Q: The target is a bacterial YCII-related domain-containing protein, and the binder is an 88-residue minibinder.

Target sequence: MTQYILFIQDNTESDPTLAEWGEFLDAARKSGLFKGGSAIGERITIGNAETAKPSDHIGGYMRFDAEDRQEILDLLQRHPVVLHGGSVELCEMPRS

Starting design: SKKKDAELIKLAQLLMDIPTPNRAIYTMEFFLMISNGPDTLESKADAVIEFAKRLYARFKKKGKTEQAKKAKETIELLKKFKKENVPN

Predicted starting complex, target first:
Amino acid sequence: MTQYILFIQDNTESDPTLAEWGEFLDAARKSGLFKGGSAIGERITIGNAETAKPSDHIGGYMRFDAEDRQEILDLLQRHPVVLHGGSVELCEMPRS
Amino acid sequence: SKKKDAELIKLAQLLMDIPTPNRAIYTMEFFLMISNGPDTLESKADAVIEFAKRLYARFKKKGKTEQAKKAKETIELLKKFKKENVPN
Repeated sequence: MTQYILFIQDNTESDPTLAEWGEFLDAARKSGLFKGGSAIGERITIGNAETAKPSDHIGGYMRFDAEDRQEILDLLQRHPVVLHGGSVELCEMPRS
Repeated sequence: SKKKDAELIKLAQLLMDIPTPNRAIYTMEFFLMISNGPDTLESKADAVIEFAKRLYARFKKKGKTEQAKKAKETIELLKKFKKENVPN
């Protein structure tokens, strides 16, 4: 079982619909792979703000667990951001 | 009921129709909020009202007076919907 985090960018070419999000999230929940998510709101930079690389382009995240990463990749083909020309980034969360 | 769920979604669509540069993120935020609660009309109505209040506050902070007005009007419609359709 490997843990993943999906970072969702704010770079779509058109706006996803409520129906597309509803269908995707229903599929994600039914798959058993989806472990939660949130929009990402206001940022406060701690430490060296002069050289920080802001994360303003990341609008939200989704957490997934899977034995096979391909299961997540198959689900993500229906992701509303992907369908509308935007980007999501699936990152493996290594065990500490 | 499924009819009342559809009516709530129509009211939520009024929020999504407010012109904003970050609609993809607001739409995602909405669905994550509604997904985190119980699958009841009350929980979903409360989530839509809370989301509308967040939009209102963001528009008001940015000086987006017309968008804030539309969000506030939708809050009142949602409160009326909840009062009429969610007992207690």

How does the binder sit?

A: Mostly on its second helix. Binder Thr27, Met28, Phe31 and Leu32 cover a largely nonpolar surface that includes target Ile8, Leu18, Trp21, Leu25 and Phe34. Binder Arg23 forms a salt bridge with target Asp15, while Gln13 and Met16, on the binder's first helix, lean against target Leu18. All structures and outcomes here are computed, with no experimental confirmation. Each variant is compared with the baseline, the best design so far.

Q: Does p.Ala12Leu + p.Met16Arg retain, exceed or fall short of the baseline's predicted binding?

A: It is predicted to fall short, so the baseline stays. No reliable pose emerges. Binder Ala12 has no steady contact, but Met16 rests on target Leu18, where a charge may be unwelcome.

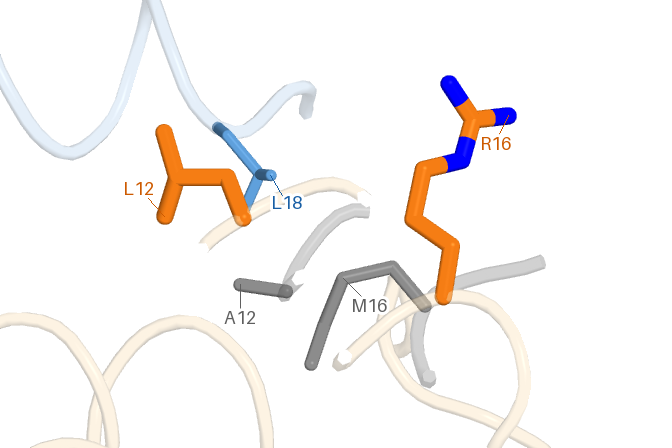
Substitutions p.Ala12Leu + p.Met16Arg near target Leu18, with old side chains gray, new ones orange and target residues blue. In every panel, a dashed line is a polar contact in that particular model; only those that persist from model to model count as bonds in the text.

Q: With p.Ala12Met + p.Phe31Leu, should we expect improvement?

A: No, expect no meaningful change, and neither is kept. Binder Leu31 preserves phenylalanine's contacts with target Leu18, Trp21 and Leu25, losing Gly22. Binder Met12 reaches target Leu18 as binder Gln13, Met16 and Phe30 leave it, which suggests an even trade.

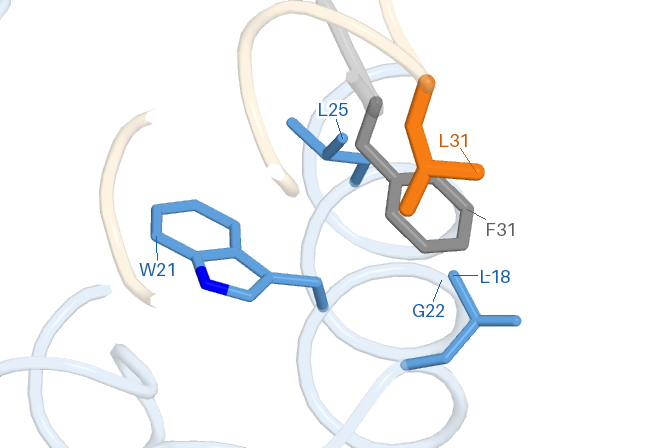
Substitution p.Phe31Leu with target Leu18, Trp21, Gly22 and Leu25.

Q: What does p.Ile9Met + p.Ser35Ala do to computed affinity?

A: It raises predicted affinity greatly, and both join the baseline. Binder residue 9 only grazes target Leu18 either way. Binder Ser35 hardly reaches target Arg29, whereas Ala35 makes a backbone hydrogen bond to it and nestles against target Leu25 and Phe34. Binder Ile34 and Asn36 also gain hydrogen bonds. Alanine, nonpolar and favorable in helices, plausibly seats this end of the helix better, though its effect is not isolated.

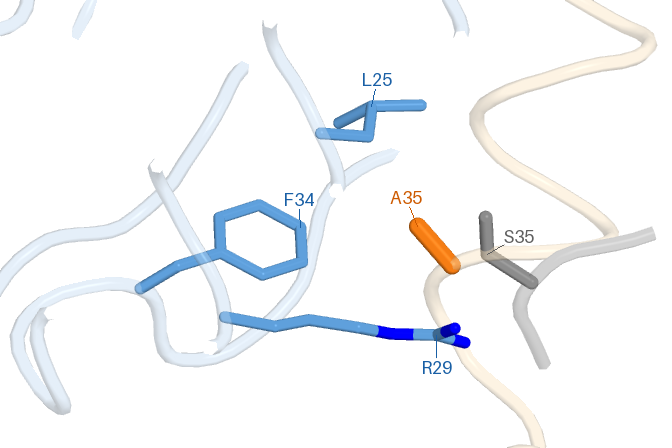
Substitution p.Ser35Ala with target Leu25, Arg29 and Phe34.

Q: How would p.Arg23Tyr + p.Ala24Leu change engagement with the target?

A: Modelled engagement is essentially unchanged, and the baseline stands. Binder Tyr23 still touches target Asp15 but cannot form the salt bridge. Binder Leu24 lies against target Asp10 and Pro16, where alanine makes little contact. Added packing may offset the lost charge pair.

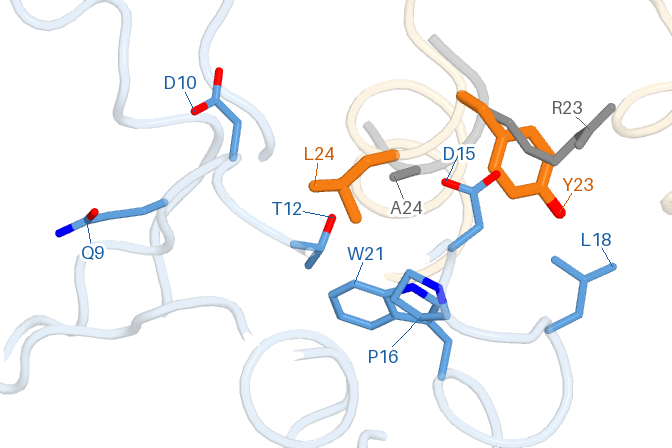
Substitutions p.Arg23Tyr + p.Ala24Leu with target residues including Asp10, Asp15 and Pro16.

Q: Is p.Thr27Met + p.Phe31Arg expected to bind less well than the baseline?

A: Yes, it is predicted to bind far less well, so both are dropped. Binder residue 27 extends its contacts from target Trp21 to Pro16, Thr17 and Leu18, and the pose shifts. Binder Arg31 hydrogen-bonds to the backbone of target Leu18 but loses target Leu25. A charge on this nonpolar patch is probably costly, although the longer methionine could share the blame.

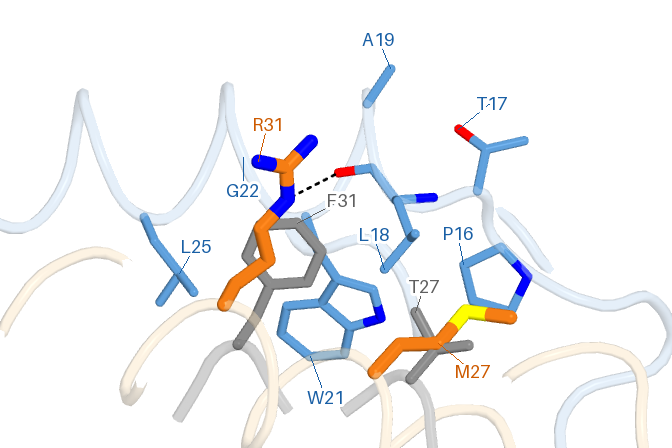
Substitutions p.Thr27Met + p.Phe31Arg with target residues including Pro16, Leu18, Trp21 and Leu25.

Q: Would p.Phe31Tyr count as affinity-maturing?

A: No, it sharply erodes predicted affinity and is set aside. Binder Tyr31 keeps the ring's contacts with target Leu18, Trp21, Gly22 and Leu25, and adds a hydrogen bond to the Leu18 backbone. The likely lesson is that this bond does not repay the cost of stripping water from a hydroxyl and fitting it into a nonpolar site.

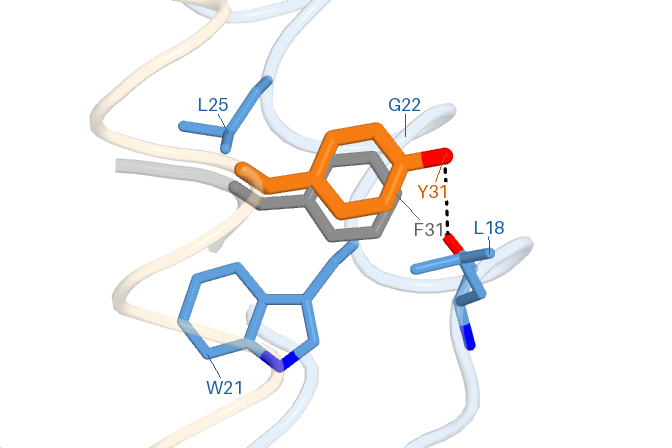
Substitution p.Phe31Tyr with target Leu18, Trp21, Gly22 and Leu25.

Q: Does p.Ala24Pro match, exceed or fall short of the baseline?

A: Its computed binding falls short, so alanine stays. Binder Ala24 skims target Thr12, Asp15 and Pro16. Proline settles against that aspartate, but binder Ile34 loses its backbone hydrogen bond to target Arg29. Proline's rigid backbone may alter how the helix lies.

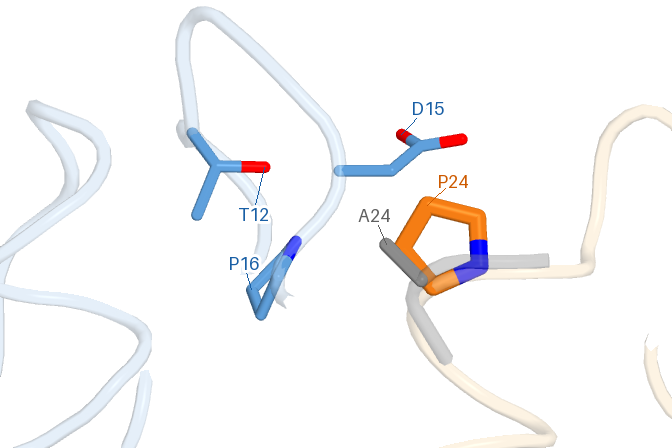
Substitution p.Ala24Pro with target Thr12, Asp15 and Pro16.

Q: If we introduce p.Phe31Met, should the binder improve?

A: Yes, improvement is expected, and this becomes the baseline. Binder Met31 holds target Leu18 and Trp21 while giving up Gly22 and Leu25. Binder Thr27 also loses target Trp21, and binder Ile34 its bond to target Arg29, so the contacts do not explain the gain. Perhaps a flexible nonpolar chain fits with less strain than a ring.

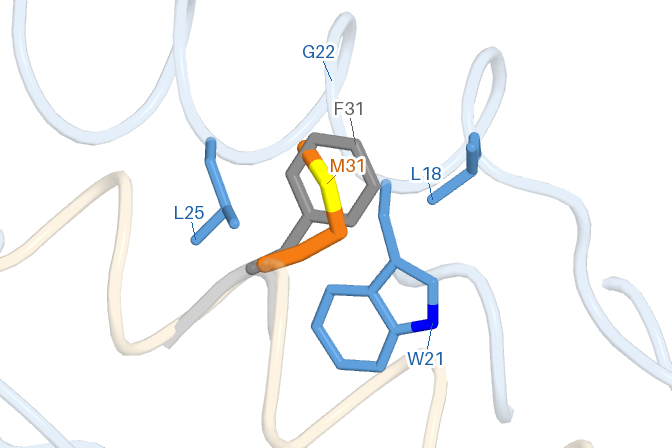
Substitution p.Phe31Met with target Leu18, Trp21, Gly22 and Leu25.

Q: What happens to modelled affinity with p.Ile25Lys + p.Phe30Leu?

A: Predicted affinity rises, and both are carried forward. Binder Ile25 touches target Asp10; lysine instead lies along target Gly59 and hydrogen-bonds to the backbone of target Ile40, despite the like charge of target Arg43 nearby. Binder Leu30 largely gives up phenylalanine's contact with target Leu18. The new hydrogen bond may help, but the two effects cannot be separated.

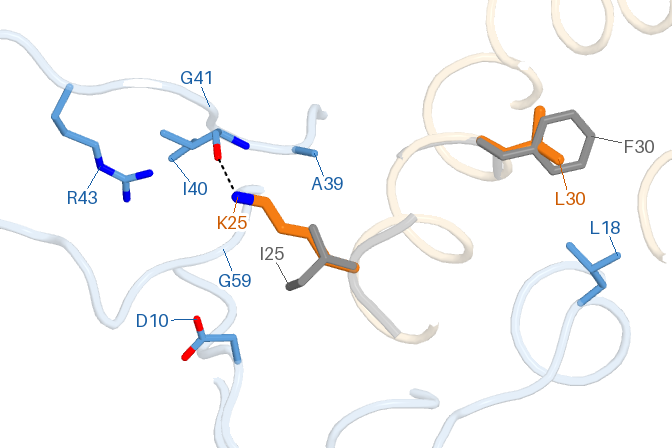
Substitutions p.Ile25Lys + p.Phe30Leu with target residues including Asp10, Leu18, Ile40, Arg43 and Gly59.

Q: How would p.Arg23Lys + p.Ala24Arg affect engagement?

A: It weakens modelled engagement, and neither is kept. Binder Lys23 loses the salt bridge to target Asp15. Binder Arg24 takes it over, where alanine simply touches, and adds hydrogen bonds to target Thr12, while binder Lys25 leaves target Gly59. The new polar contacts apparently do not make up for the losses.

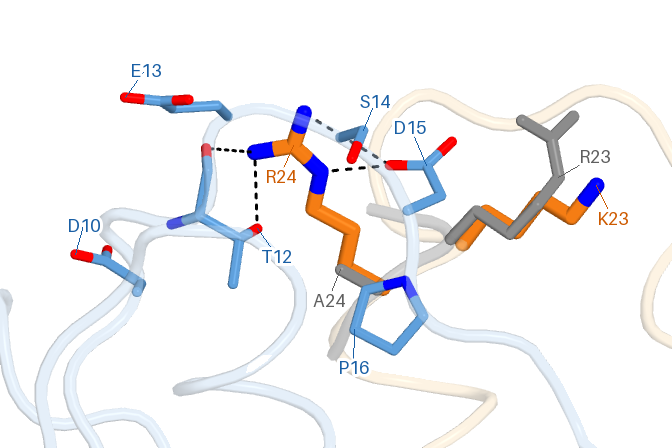
Substitutions p.Arg23Lys + p.Ala24Arg with target residues including Thr12, Ser14 and Asp15.

Q: Would p.Ala35Val + p.Asp39Ser be expected to bind less well than the baseline?

A: No, comparable binding is predicted, and the baseline holds. Binder Val35 keeps alanine's packing against target Leu25 and Phe34 but loses the backbone bond to target Arg29. In the binder's loop, Ser39 hydrogen-bonds to that arginine, which aspartate only brushes, so the changes may cancel.

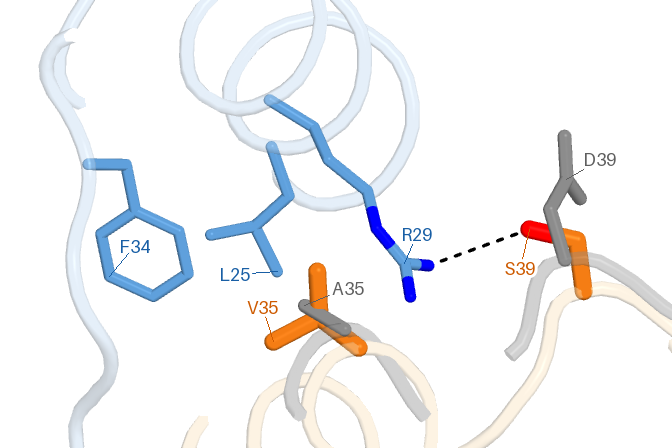
Substitutions p.Ala35Val + p.Asp39Ser with target Leu25, Arg29 and Phe34.

Q: Is p.Leu30Met + p.Asp39Gln an affinity-maturing change?

A: No, predicted affinity stays flat, and neither is adopted. Glancing contacts become closer ones, binder Met30 with target Leu18 and binder Gln39 with target Arg29. However, binder Gly37 loses its backbone hydrogen bond to that arginine. Extra packing here seems to bring little net benefit.

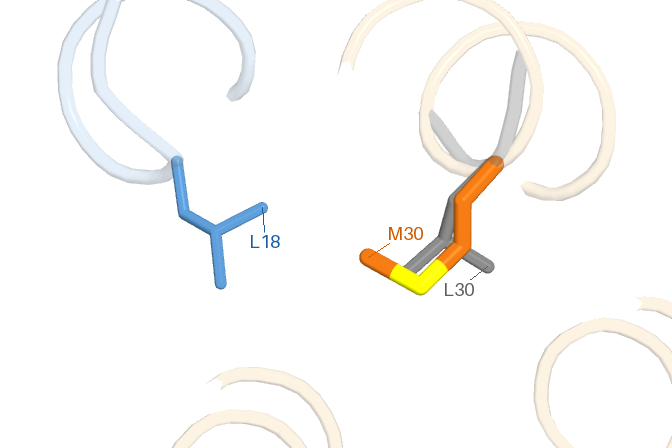
Substitution p.Leu30Met with target Leu18.

Q: Does p.Glu29Gln + p.Leu32Arg retain, exceed or fall short of the baseline's computed binding?

A: It is predicted to fall far short and is discarded. In the baseline, binder Glu29 touches target Ala39, and binder Leu32 sits among target Leu25, Gly37, Ser38 and Met62. The variant cannot be placed with confidence. Forcing a long, charged arginine into leucine's site is the likelier problem, though neither substitution appears alone.

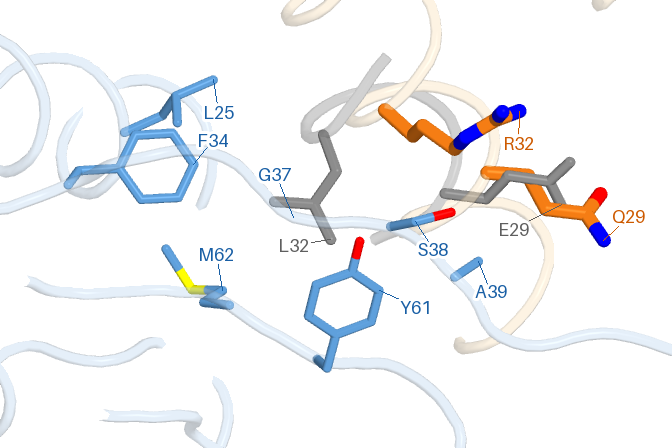
Substitutions p.Glu29Gln + p.Leu32Arg with target residues including Leu25, Gly37, Ser38, Ala39 and Met62.

Q: Should we expect improvement from p.Lys25Trp + p.Glu29Ile?

A: No, expect a steep decline, leaving the baseline as it is. Binder Trp25 covers target Ala39 and Gly59, exchanging lysine's hydrogen bond to the target Ile40 backbone for one to the Gly59 backbone. Binder Ile29 touches target Ala39, as glutamate does. Farther along, binder Leu32 loses target Met62 and binder Gly37 loses its bond to target Arg29, suggesting that the pair disturbs the helix's seating.

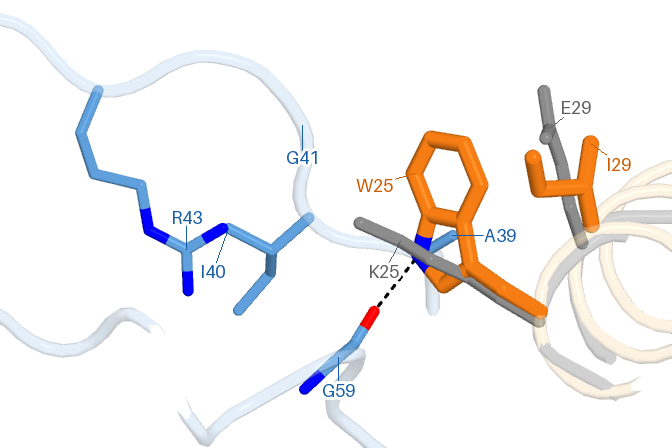
Substitutions p.Lys25Trp + p.Glu29Ile with target residues including Ala39, Ile40 and Gly59.

Q: What does p.Met9Trp + p.Lys25Tyr do to computed affinity?

A: Nothing meaningful; predicted affinity holds steady, and neither is kept. Binder Tyr25 preserves the hydrogen bond to the target Ile40 backbone, rests against target Ala39 and Gly59, and removes the like charge near target Arg43. Binder Trp9 scarcely reaches target Leu18, which Met9 contacts in this baseline. An aromatic residue thus seems tolerable at binder position 25, perhaps provided that hydrogen bond survives.

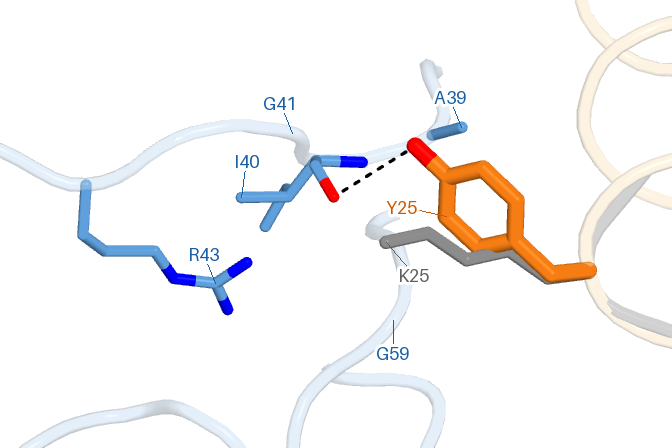
Substitution p.Lys25Tyr with target residues including Ala39, Ile40, Arg43 and Gly59.

Q: How would p.Ala57Glu change engagement?

A: It leaves computed engagement about the same and is not adopted. On the binder's third helix, neither alanine nor glutamate makes lasting contact with the target, which probably explains the indifference.

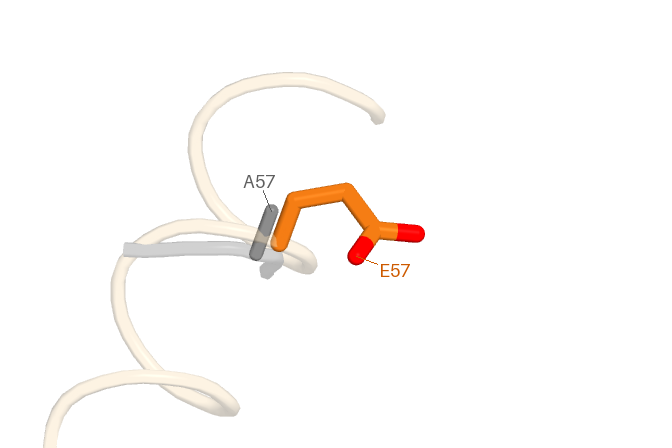
Substitution p.Ala57Glu, with no target residue close enough to draw.

Q: Which design is best overall?

A: The one carrying p.Ile9Met + p.Ile25Lys + p.Phe30Leu + p.Phe31Met + p.Ser35Ala. It is predicted to bind far better than the start, with a confidently modelled interface.

Final design: SKKKDAELMKLAQLLMDIPTPNRAKYTMELMLMIANGPDTLESKADAVIEFAKRLYARFKKKGKTEQAKKAKETIELLKKFKKENVPN

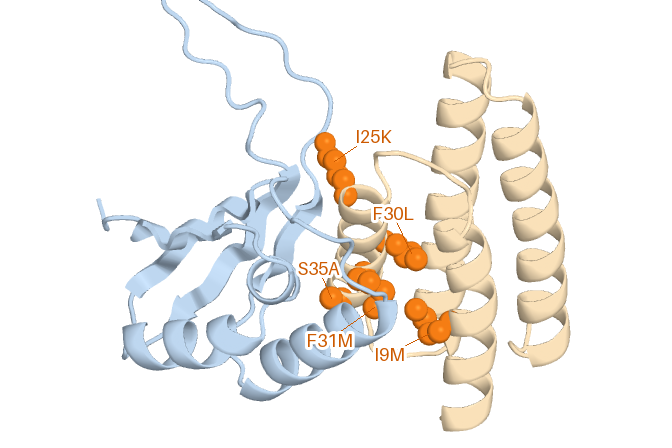
The final complex, with the target pale blue, the binder pale orange and side chains that differ from the start as orange spheres.

Q: What does this target want from a binder?

A: The predictions favor a helix with a nonpolar face formed by binder positions 28, 31, 32 and 35. Binder Met28, never varied, spans target Ile8 and Trp21. At binder position 31, facing target Leu18 and Trp21, methionine does best, with phenylalanine and apparently leucine behind it. Leucine suits position 32, and a small nonpolar residue, alanine or perhaps valine, suits 35.

Around that core, the favored design has a salt bridge from binder Arg23 to target Asp15, a hydrogen bond from binder position 25 to the target Ile40 backbone, and backbone bonds to target Arg29. Binder positions 30, 39 and 57 look permissive.

The predictions argue against tyrosine at binder position 31 and proline at 24. From paired substitutions only, they also caution against arginine at 16, 24, 31 or 32, and tryptophan at 25 with isoleucine at 29. Overall, they favor keeping the core nonpolar and placing hydrogen bonds around its edge.